# Shaping a nanobody against an IrrE N-terminal-like domain

The target is an IrrE N-terminal-like domain-containing protein from Bacillota, and the sequence may cover just one domain of it. The site is a group of strands and neighbouring loops, where hydrophobic and aromatic side chains mix with polar and charged ones.

Target sequence: MKAKDIKKLAEDLRKNYNTRNPFELAEKYGIRVVVSKMLPIDRKAYTIRSDNYPTIIIINGRYEHKSQLVLCAHELGHALLHSDDINNFAVTSKNAFKNVEYEANLFAVSLLFNESDFNMKVLNMSNYLLKQVLDYNIAVEE

The binder is a 113-residue nanobody with three binding loops, CDR1 to CDR3. Numbering runs sequentially along each chain and follows no antibody scheme.

Starting nanobody: QVQLQESGGGLVQAGGSLRLSCAASGNRHVLDHAGWYRQAPGKEREFVAAIFRGSRTDYADSVKGRFTISRDNAKNTVYLQMNSLKPEDTAVYYCASFPNDYWGQGTQVTVSS

Predicted structure:
Amino acid sequence: MKAKDIKKLAEDLRKNYNTRNPFELAEKYGIRVVVSKMLPIDRKAYTIRSDNYPTIIIINGRYEHKSQLVLCAHELGHALLHSDDINNFAVTSKNAFKNVEYEANLFAVSLLFNESDFNMKVLNMSNYLLKQVLDYNIAVEE
Amino acid sequence: QVQLQESGGGLVQAGGSLRLSCAASGNRHVLDHAGWYRQAPGKEREFVAAIFRGSRTDYADSVKGRFTISRDNAKNTVYLQMNSLKPEDTAVYYCASFPNDYWGQGTQVTVSS
Repeated sequence: MKAKDIKKLAEDLRKNYNTRNPFELAEKYGIRVVVSKMLPIDRKAYTIRSDNYPTIIIINGRYEHKSQLVLCAHELGHALLHSDDINNFAVTSKNAFKNVEYEANLFAVSLLFNESDFNMKVLNMSNYLLKQVLDYNIAVEE
Repeated sequence: QVQLQESGGGLVQAGGSLRLSCAASGNRHVLDHAGWYRQAPGKEREFVAAIFRGSRTDYADSVKGRFTISRDNAKNTVYLQMNSLKPEDTAVYYCASFPNDYWGQGTQVTVSS
């Protein structure tokens, strides 16, 4: 899927459903989102697929609510864009992993922010910059 | 009412093996997303391993390659196979169920040098 199509998907979603809230959007797609405080700090979120069951997103509840929105948007990107098992898993294929993470980050930034919030076009942002935008909005609730 | 019951703990020498079990009563989906945690005296409870629907797993770095989490859906039971045990693995091991955050009572594992 081309980067401009991912950005357009995110923008179209918020227009069609009149919301940027990834929890609400996941519900529209039959994706169950659950929050758990059991997870360690270094496990931010998971997207879990099963052949016979709806996709589930698990969000670490130790993060602030605003951070949970960022995490959920990223995982929703995985859920909508990546139907195979290549997501935030530790795999040796760096190129496949980078493309998957870039696409999820691009989706999340395009969903959560207006392009006018930036001095540059979102499509010109590297994965590093997209990740930095998202990470700035992630904090542990302690 | 959901109940989680750990078993299989005990005393073992370093380099040895143990297999912990966590049996769930009630809803057979309770262990669709389950994990093991441990707490040594004077330390905080720490994550060990998790298993999710579709048998995806995750492990703490300190146990990766030595411990294996698995599930038997027919028995509504999750297991932790612990190999190459070290004294620093000594702790009370707790079974947990996500996302409702159910905990078992814990089972003691003691690894002697």

Every structure and outcome here comes from computational prediction, with no assay behind it. Each mutant is built on the current lead, the best design so far, and compared with it. Substitutions are always in the nanobody, and residues of the target are marked as such.

## CDR2 and neighbouring CDR1

The first mutant has tryptophan in place of Arg53, a CDR2 residue that rests against the target's Ser50 and Tyr53. Predicted binding gets worse. The tryptophan keeps target Tyr53 and reaches target Pro54 and Ile56, but leaves Ser50. A broad, rigid ring may fit this edge less comfortably than a flexible chain, even though it finds new neighbours.

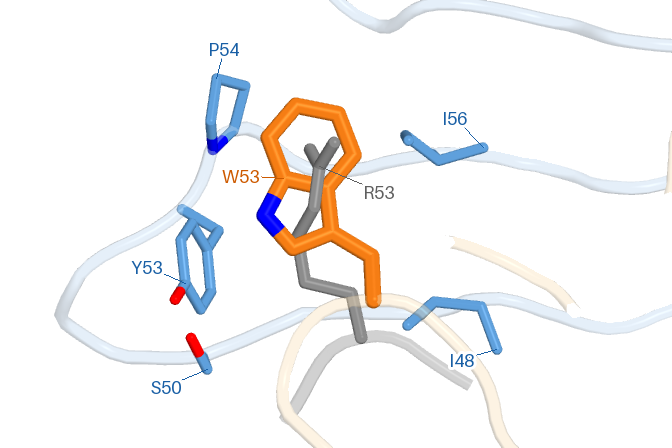
Tryptophan in place of Arg53 near target Ser50, Tyr53, Pro54 and Ile56, with the old side chain gray, the new one orange and the target's residues blue. These views use one predicted model apiece and draw its polar contacts as dashes; the text follows the consensus of the predictions, so the two can differ.

Next comes isoleucine in place of Arg56, which hydrogen-bonds to the backbone of target Thr47 and lies against target Ile48 and Phe89. This mutant is predicted to bind about as strongly as the current lead, which stays. The isoleucine only grazes target Ile48, Arg49 and Ser50, and the nanobody's Arg53 loses target Ser50. The arginine's hydrogen bond thus appears dispensable.

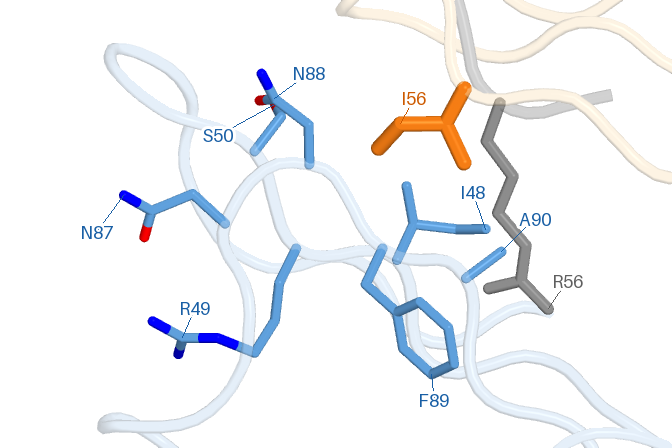
Isoleucine in place of Arg56, with target Ile48, Arg49, Ser50 and Phe89.

In CDR1, methionine goes in place of His33, which lightly brushes the target's Ile48, Ile56 and Ile58. The modelled interaction is preserved, and the substitution is not kept. Methionine settles on target Ile56. The nanobody's Arg53 also moves onto that residue, leaving target Ser50 and approaching the like charge of target Arg32, so gains and costs may cancel.

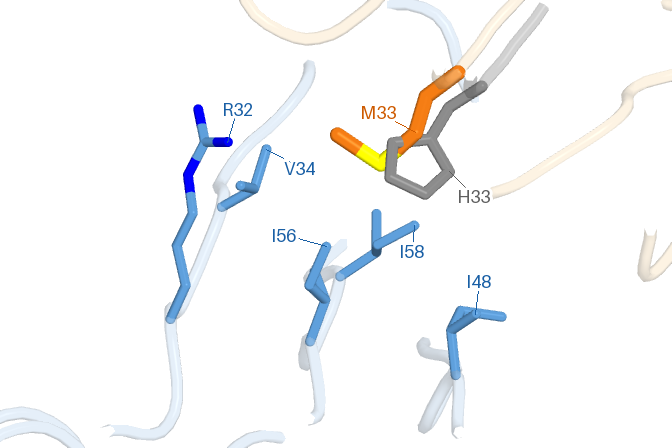
Methionine in place of His33, beside target Ile48, Ile56 and Ile58.

Back in CDR2, serine goes in place of Asp58. The aspartate forms a salt bridge with target Arg43 and a hydrogen bond with target Tyr46, and sits against both. Here, predicted binding gets far worse. The mutant has no reliably modelled position on the target, so its contacts cannot be read. Serine is shorter and uncharged, and probably cannot serve both partners as a carboxylate does.

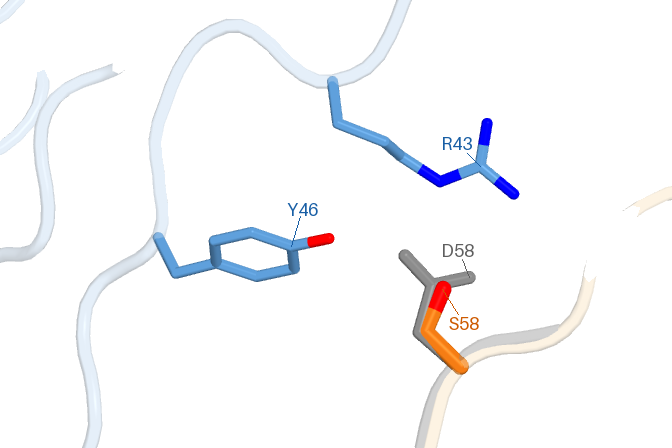
Serine in place of Asp58, laid onto the earlier design's pose beside target Arg43 and Tyr46.

Proline in place of Arg53 again alters the residue lying on target Ser50 and Tyr53. It seems from the prediction that this mutant binds less strongly than the current lead. Proline keeps only target Tyr53, and the whole nanobody shifts. Its framework Tyr37 gives up a hydrogen bond and packing with target Met38 and moves to target Pro40, while its Phe47 moves from Pro40 to target Arg43. A new salt bridge between nanobody Glu44 and target Arg62 apparently does not compensate. Proline restricts the backbone, which may explain such distant effects.

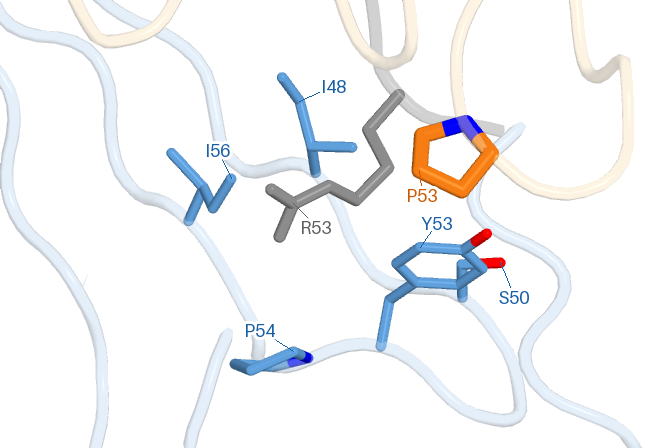
Proline in place of Arg53, near target Ser50, Tyr53, Pro54 and Ile56.

## CDR3 along the target's Val34 to Leu39

Tryptophan in place of Ala96 enlarges a CDR3 residue that sits against target Met38. The computed interaction is weakened. Tryptophan still touches Met38, but the nanobody's Phe98 leaves target Met38 and Leu39 for target Ile58, and its Asp101 loses a hydrogen bond to target Ser36. The large ring probably crowds out neighbours that the small alanine leaves room for.

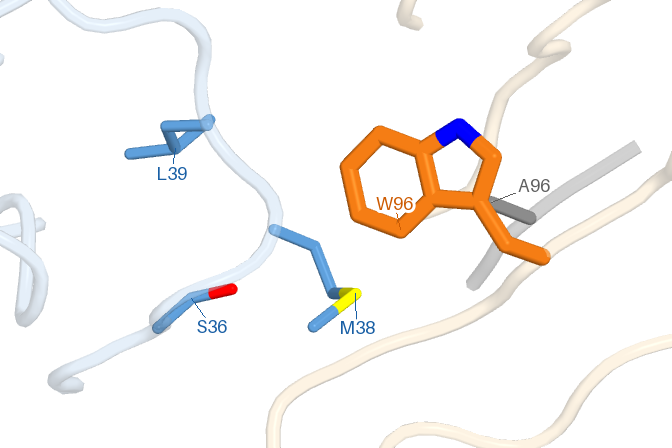
Tryptophan in place of Ala96, with target Ser36, Met38 and Leu39.

Leucine in place of Asp101 changes the residue that hydrogen-bonds to target Ser36 and leans on target Met38. Predicted binding gets far worse, and no dependable arrangement of the complex emerges. Leucine is close to aspartate in size but has no side-chain oxygen to accept a hydrogen bond, which suggests that this position needs polar chemistry despite the greasy methionine beside it.

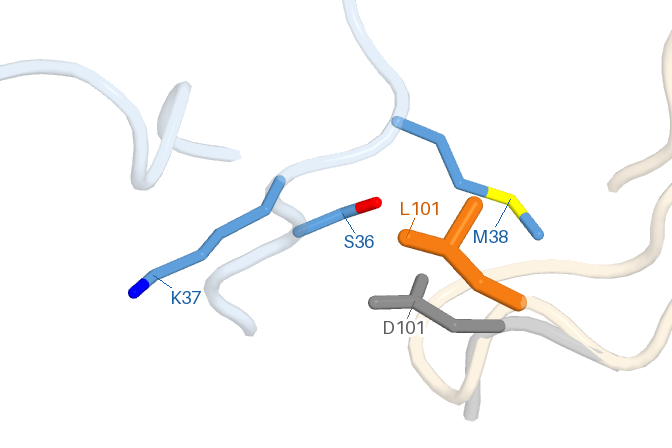
Leucine in place of Asp101, laid onto the earlier design's pose beside target Ser36, Lys37 and Met38.

Nearby, leucine goes in place of Pro99, which rests on target Val34. This mutant is predicted to bind more strongly and becomes the current lead. Leucine keeps the Val34 contact, and the gains appear elsewhere: the nanobody's His33 closes onto target Ile56 and Ile58, and its Asp101 adds a hydrogen bond to the backbone of target Lys37. Its Tyr37 loses packing against target Met38. Removing proline's constraint may let CDR3 settle more favorably.

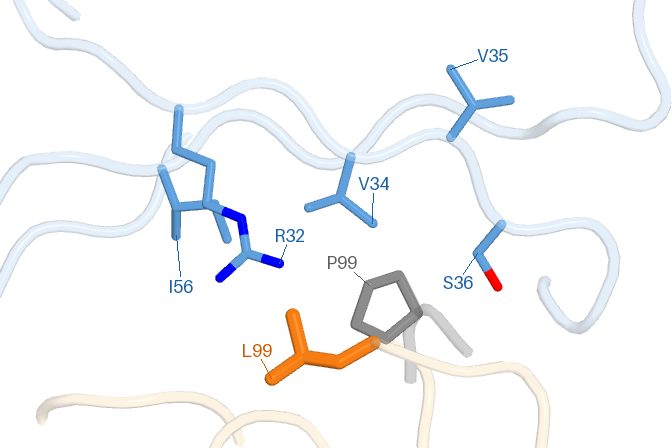
Leucine in place of Pro99, with target Arg32, Val34, Val35 and Ser36.

## Around the target's Arg43 and Met38

One mutant pairs phenylalanine in place of Asp58 with phenylalanine in place of Tyr59. The aspartate engages target Arg43 and Tyr46, while the tyrosine hydrogen-bonds to Arg43 through its own backbone. The predicted interaction is greatly weakened, and the nanobody cannot be placed with confidence. The two effects cannot be separated, though losing the carboxylate is the likelier cause, given the result with serine at 58.

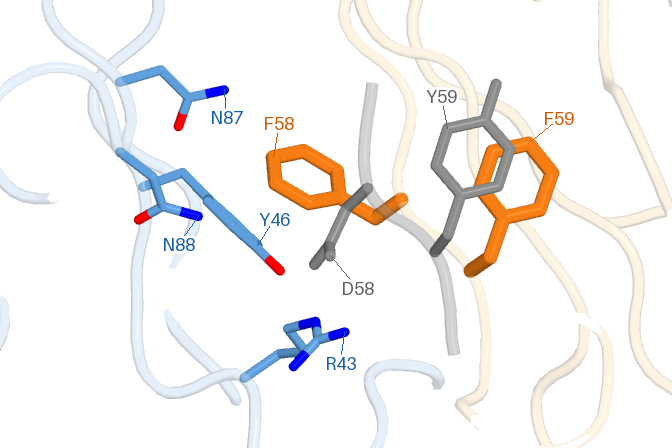
Phenylalanines in place of Asp58 and Tyr59, with target Arg43, Tyr46, Asn87 and Asn88.

With arginine in place of Ser97, a CDR3 residue at the fringe of target Met38, predicted binding stays where it was. The arginine is just as peripheral, and a new contact between nanobody His29 and target Tyr53 brings no evident benefit. This side chain probably points away from the interface. Serine stays.

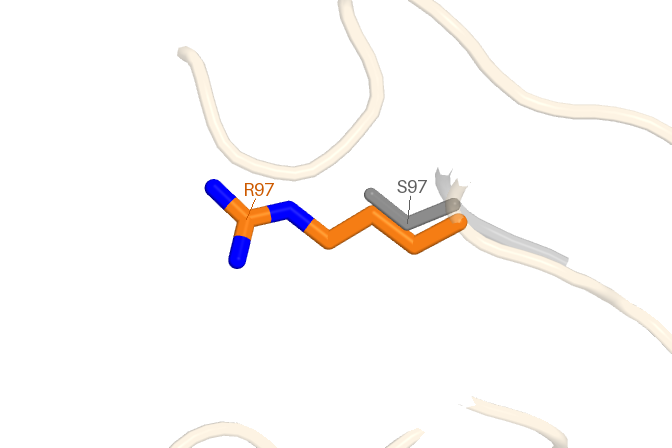
Arginine in place of Ser97, with no target residue close enough to be drawn.

Glutamate in place of Tyr59 changes the side chain of the residue whose backbone bonds to target Arg43. The mutant is expected to bind about as strongly as the current lead and is not carried forward. The hydrogen bond survives, as it can when the main chain makes it, and the added negative charge forms no salt bridge. The side chain here seems to matter little.

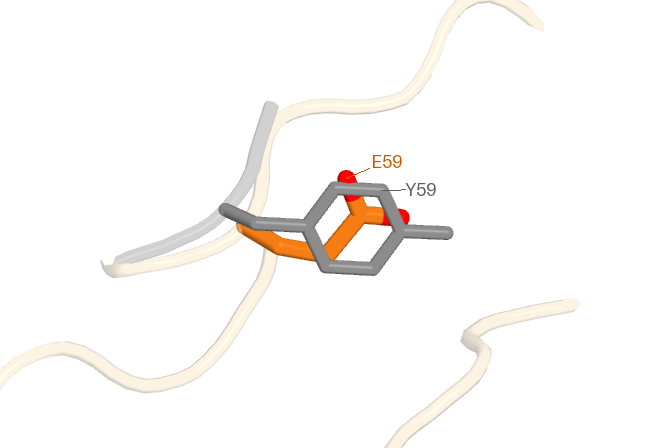
Glutamate in place of Tyr59, with no target residue close enough to be drawn.

## CDR1 and CDR3 over the target's strands

Leucine goes in place of His33, which by now lies against target Ile48, Ile56 and Ile58. The modelled interaction is strengthened, and this mutant becomes the current lead, carrying Leu33 and Leu99. The new leucine sits on target Val34 and Ile58, while Leu99 eases away from Val34. A compact, branched hydrocarbon probably suits this nonpolar patch better than histidine's polar ring. Methionine gave no such gain, though it was tried with Pro99 still present.

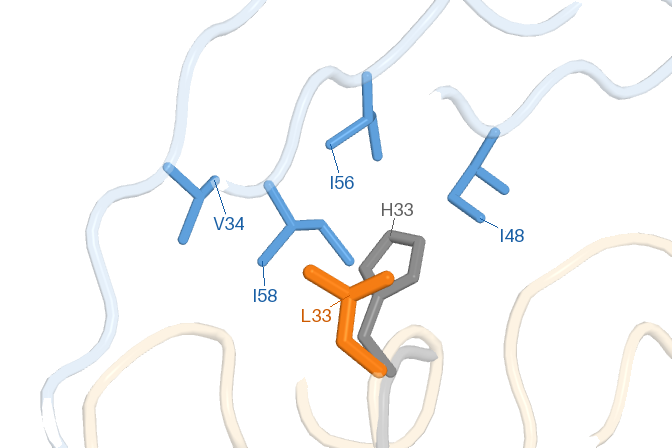
Leucine in place of His33, among target Val34, Ile48, Ile56 and Ile58.

Next is serine in place of Asp101, which now hydrogen-bonds to target Ser36 and the Lys37 backbone and presses against target Ser36 and Met38. Predicted binding gets worse. Serine makes neither hydrogen bond and only skims Met38. Elsewhere, nanobody Phe47 loses target Arg43, and nanobody Arg53 moves onto target Ile56, near the positive charge of target Arg32. Polarity alone seems insufficient at 101, where aspartate's reach and two oxygens probably both count.

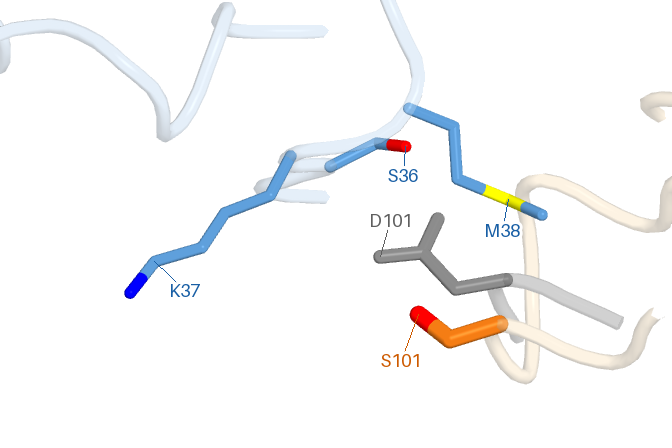
Serine in place of Asp101, beside target Ser36, Lys37 and Met38.

Another mutant combines tyrosine in place of Leu33, which covers target Val34 and Ile58, with alanine in place of Leu99, which brushes target Arg32 and Val34. It is predicted to bind far less strongly than the current lead. Tyrosine lies on target Ile56 and Ile58, and alanine hardly reaches Val34. Neither now covers that valine, which may contribute, but the contacts do not fully explain so large a drop or show which substitution causes it.

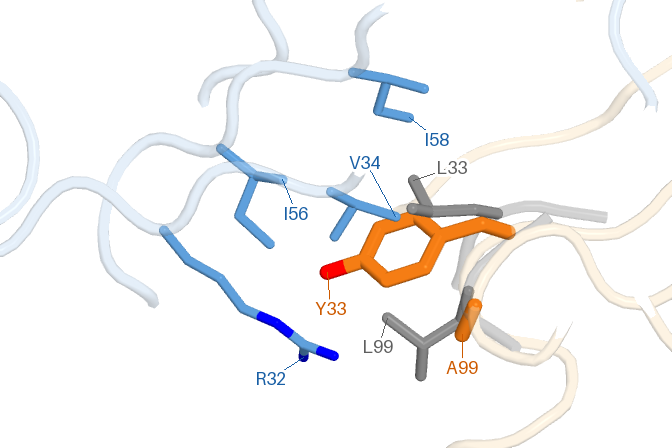
Tyrosine in place of Leu33 and alanine in place of Leu99, with target Arg32, Val34, Ile56 and Ile58.

## The CDR2 and CDR3 edges of the site

Isoleucine in place of Arg56 returns, together with glycine in place of Asp101. The arginine bonds to the backbone of target Thr47 and touches target Ile48, and the aspartate engages target Ser36, Lys37 and Met38. The computed interaction is weakened. Isoleucine keeps Ile48 without the hydrogen bond, while glycine retains only a faint touch on Met38. Glycine is the likelier cause, since the other replacements at 101 also hurt and isoleucine alone was neutral in the starting design.

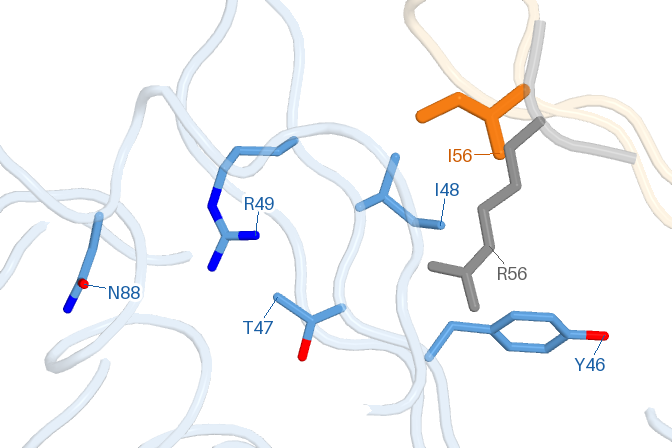
Isoleucine in place of Arg56, with target Tyr46, Thr47, Ile48, Arg49 and Asn88.

A further mutant joins valine in place of Arg53 with isoleucine in place of Arg56. The first arginine lies on target Ser50 and Tyr53, and the second engages target Thr47 and Ile48. Predicted binding gets better, and both substitutions enter the current lead. Valine sits against target Tyr53 and Ile56, while the nanobody's new isoleucine meets target Ser50, Asn88, Phe89 and Ala90. Compact hydrophobic side chains may let CDR2 nestle in, and shedding two positive charges may help near target Arg32 and Arg49. Valine is never tried alone, so the credit belongs to the pair.

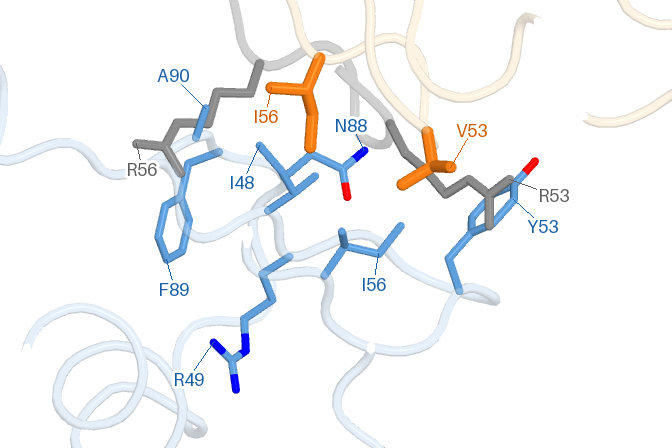
Valine in place of Arg53 and isoleucine in place of Arg56, with target Ile48, Tyr53, Ile56, Asn88, Phe89 and Ala90.

In CDR3, tyrosine in place of Leu99 comes with glutamine in place of Tyr102. The leucine just reaches target Arg32 and Val34, and the old tyrosine just reaches target Met38. This mutant is predicted to bind about as strongly as the current lead, so neither substitution is kept. The new residues make the same glancing contacts, suggesting that both positions now lie on a tolerant rim.

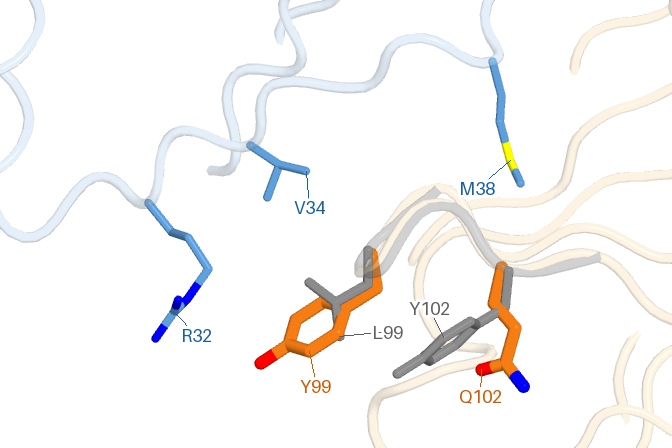
Tyrosine in place of Leu99 and glutamine in place of Tyr102, with target Arg32, Val34 and Met38.

## What this target wants from a binder

The best design overall has leucine in place of His33, valine in place of Arg53, isoleucine in place of Arg56 and leucine in place of Pro99. It is predicted to bind far better than the starting nanobody, with a confidently modelled interface.

Final nanobody: QVQLQESGGGLVQAGGSLRLSCAASGNRHVLDLAGWYRQAPGKEREFVAAIFVGSITDYADSVKGRFTISRDNAKNTVYLQMNSLKPEDTAVYYCASFLNDYWGQGTQVTVSS

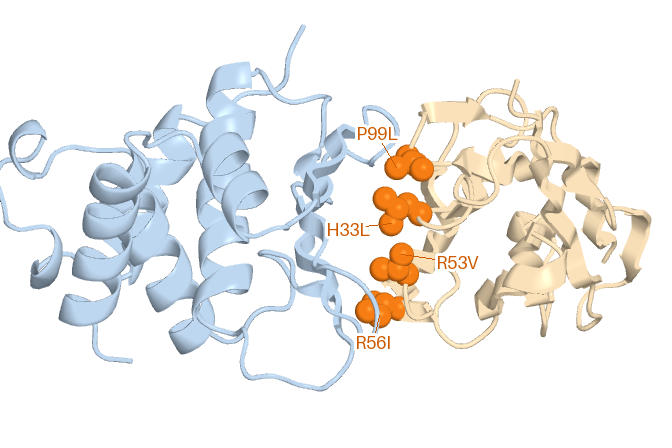
The whole final complex, with the target pale blue, the nanobody pale orange and the side chains that differ from the start as orange spheres.

The predictions favor keeping two aspartates as anchors: Asp58 against target Arg43 and Tyr46, and Asp101 against target Ser36 and the Lys37 backbone. Every mutant lacking either one fares worse.

Around them, the predictions favor compact hydrophobic side chains: Leu33 on target Val34 and Ile58, and Val53 paired with Ile56 along the target's Tyr53, Ile56 and Asn88 to Ala90. Leucine is preferred to proline at 99, and alanine to tryptophan at 96. The nanobody's Tyr37, Phe98 and Trp103 gather around target Met38, its Phe47 covers target Pro40 and Arg43, and its Phe52 lies on target Tyr46, Ile48, Ile58 and Ala90, although none of these aromatics is varied. Positions 59, 97 and probably 102 appear permissive.

The predictions argue against replacing either anchoring aspartate, putting tryptophan or proline at 53, crowding target Met38 with bulk at 96, or combining Tyr33 with Ala99.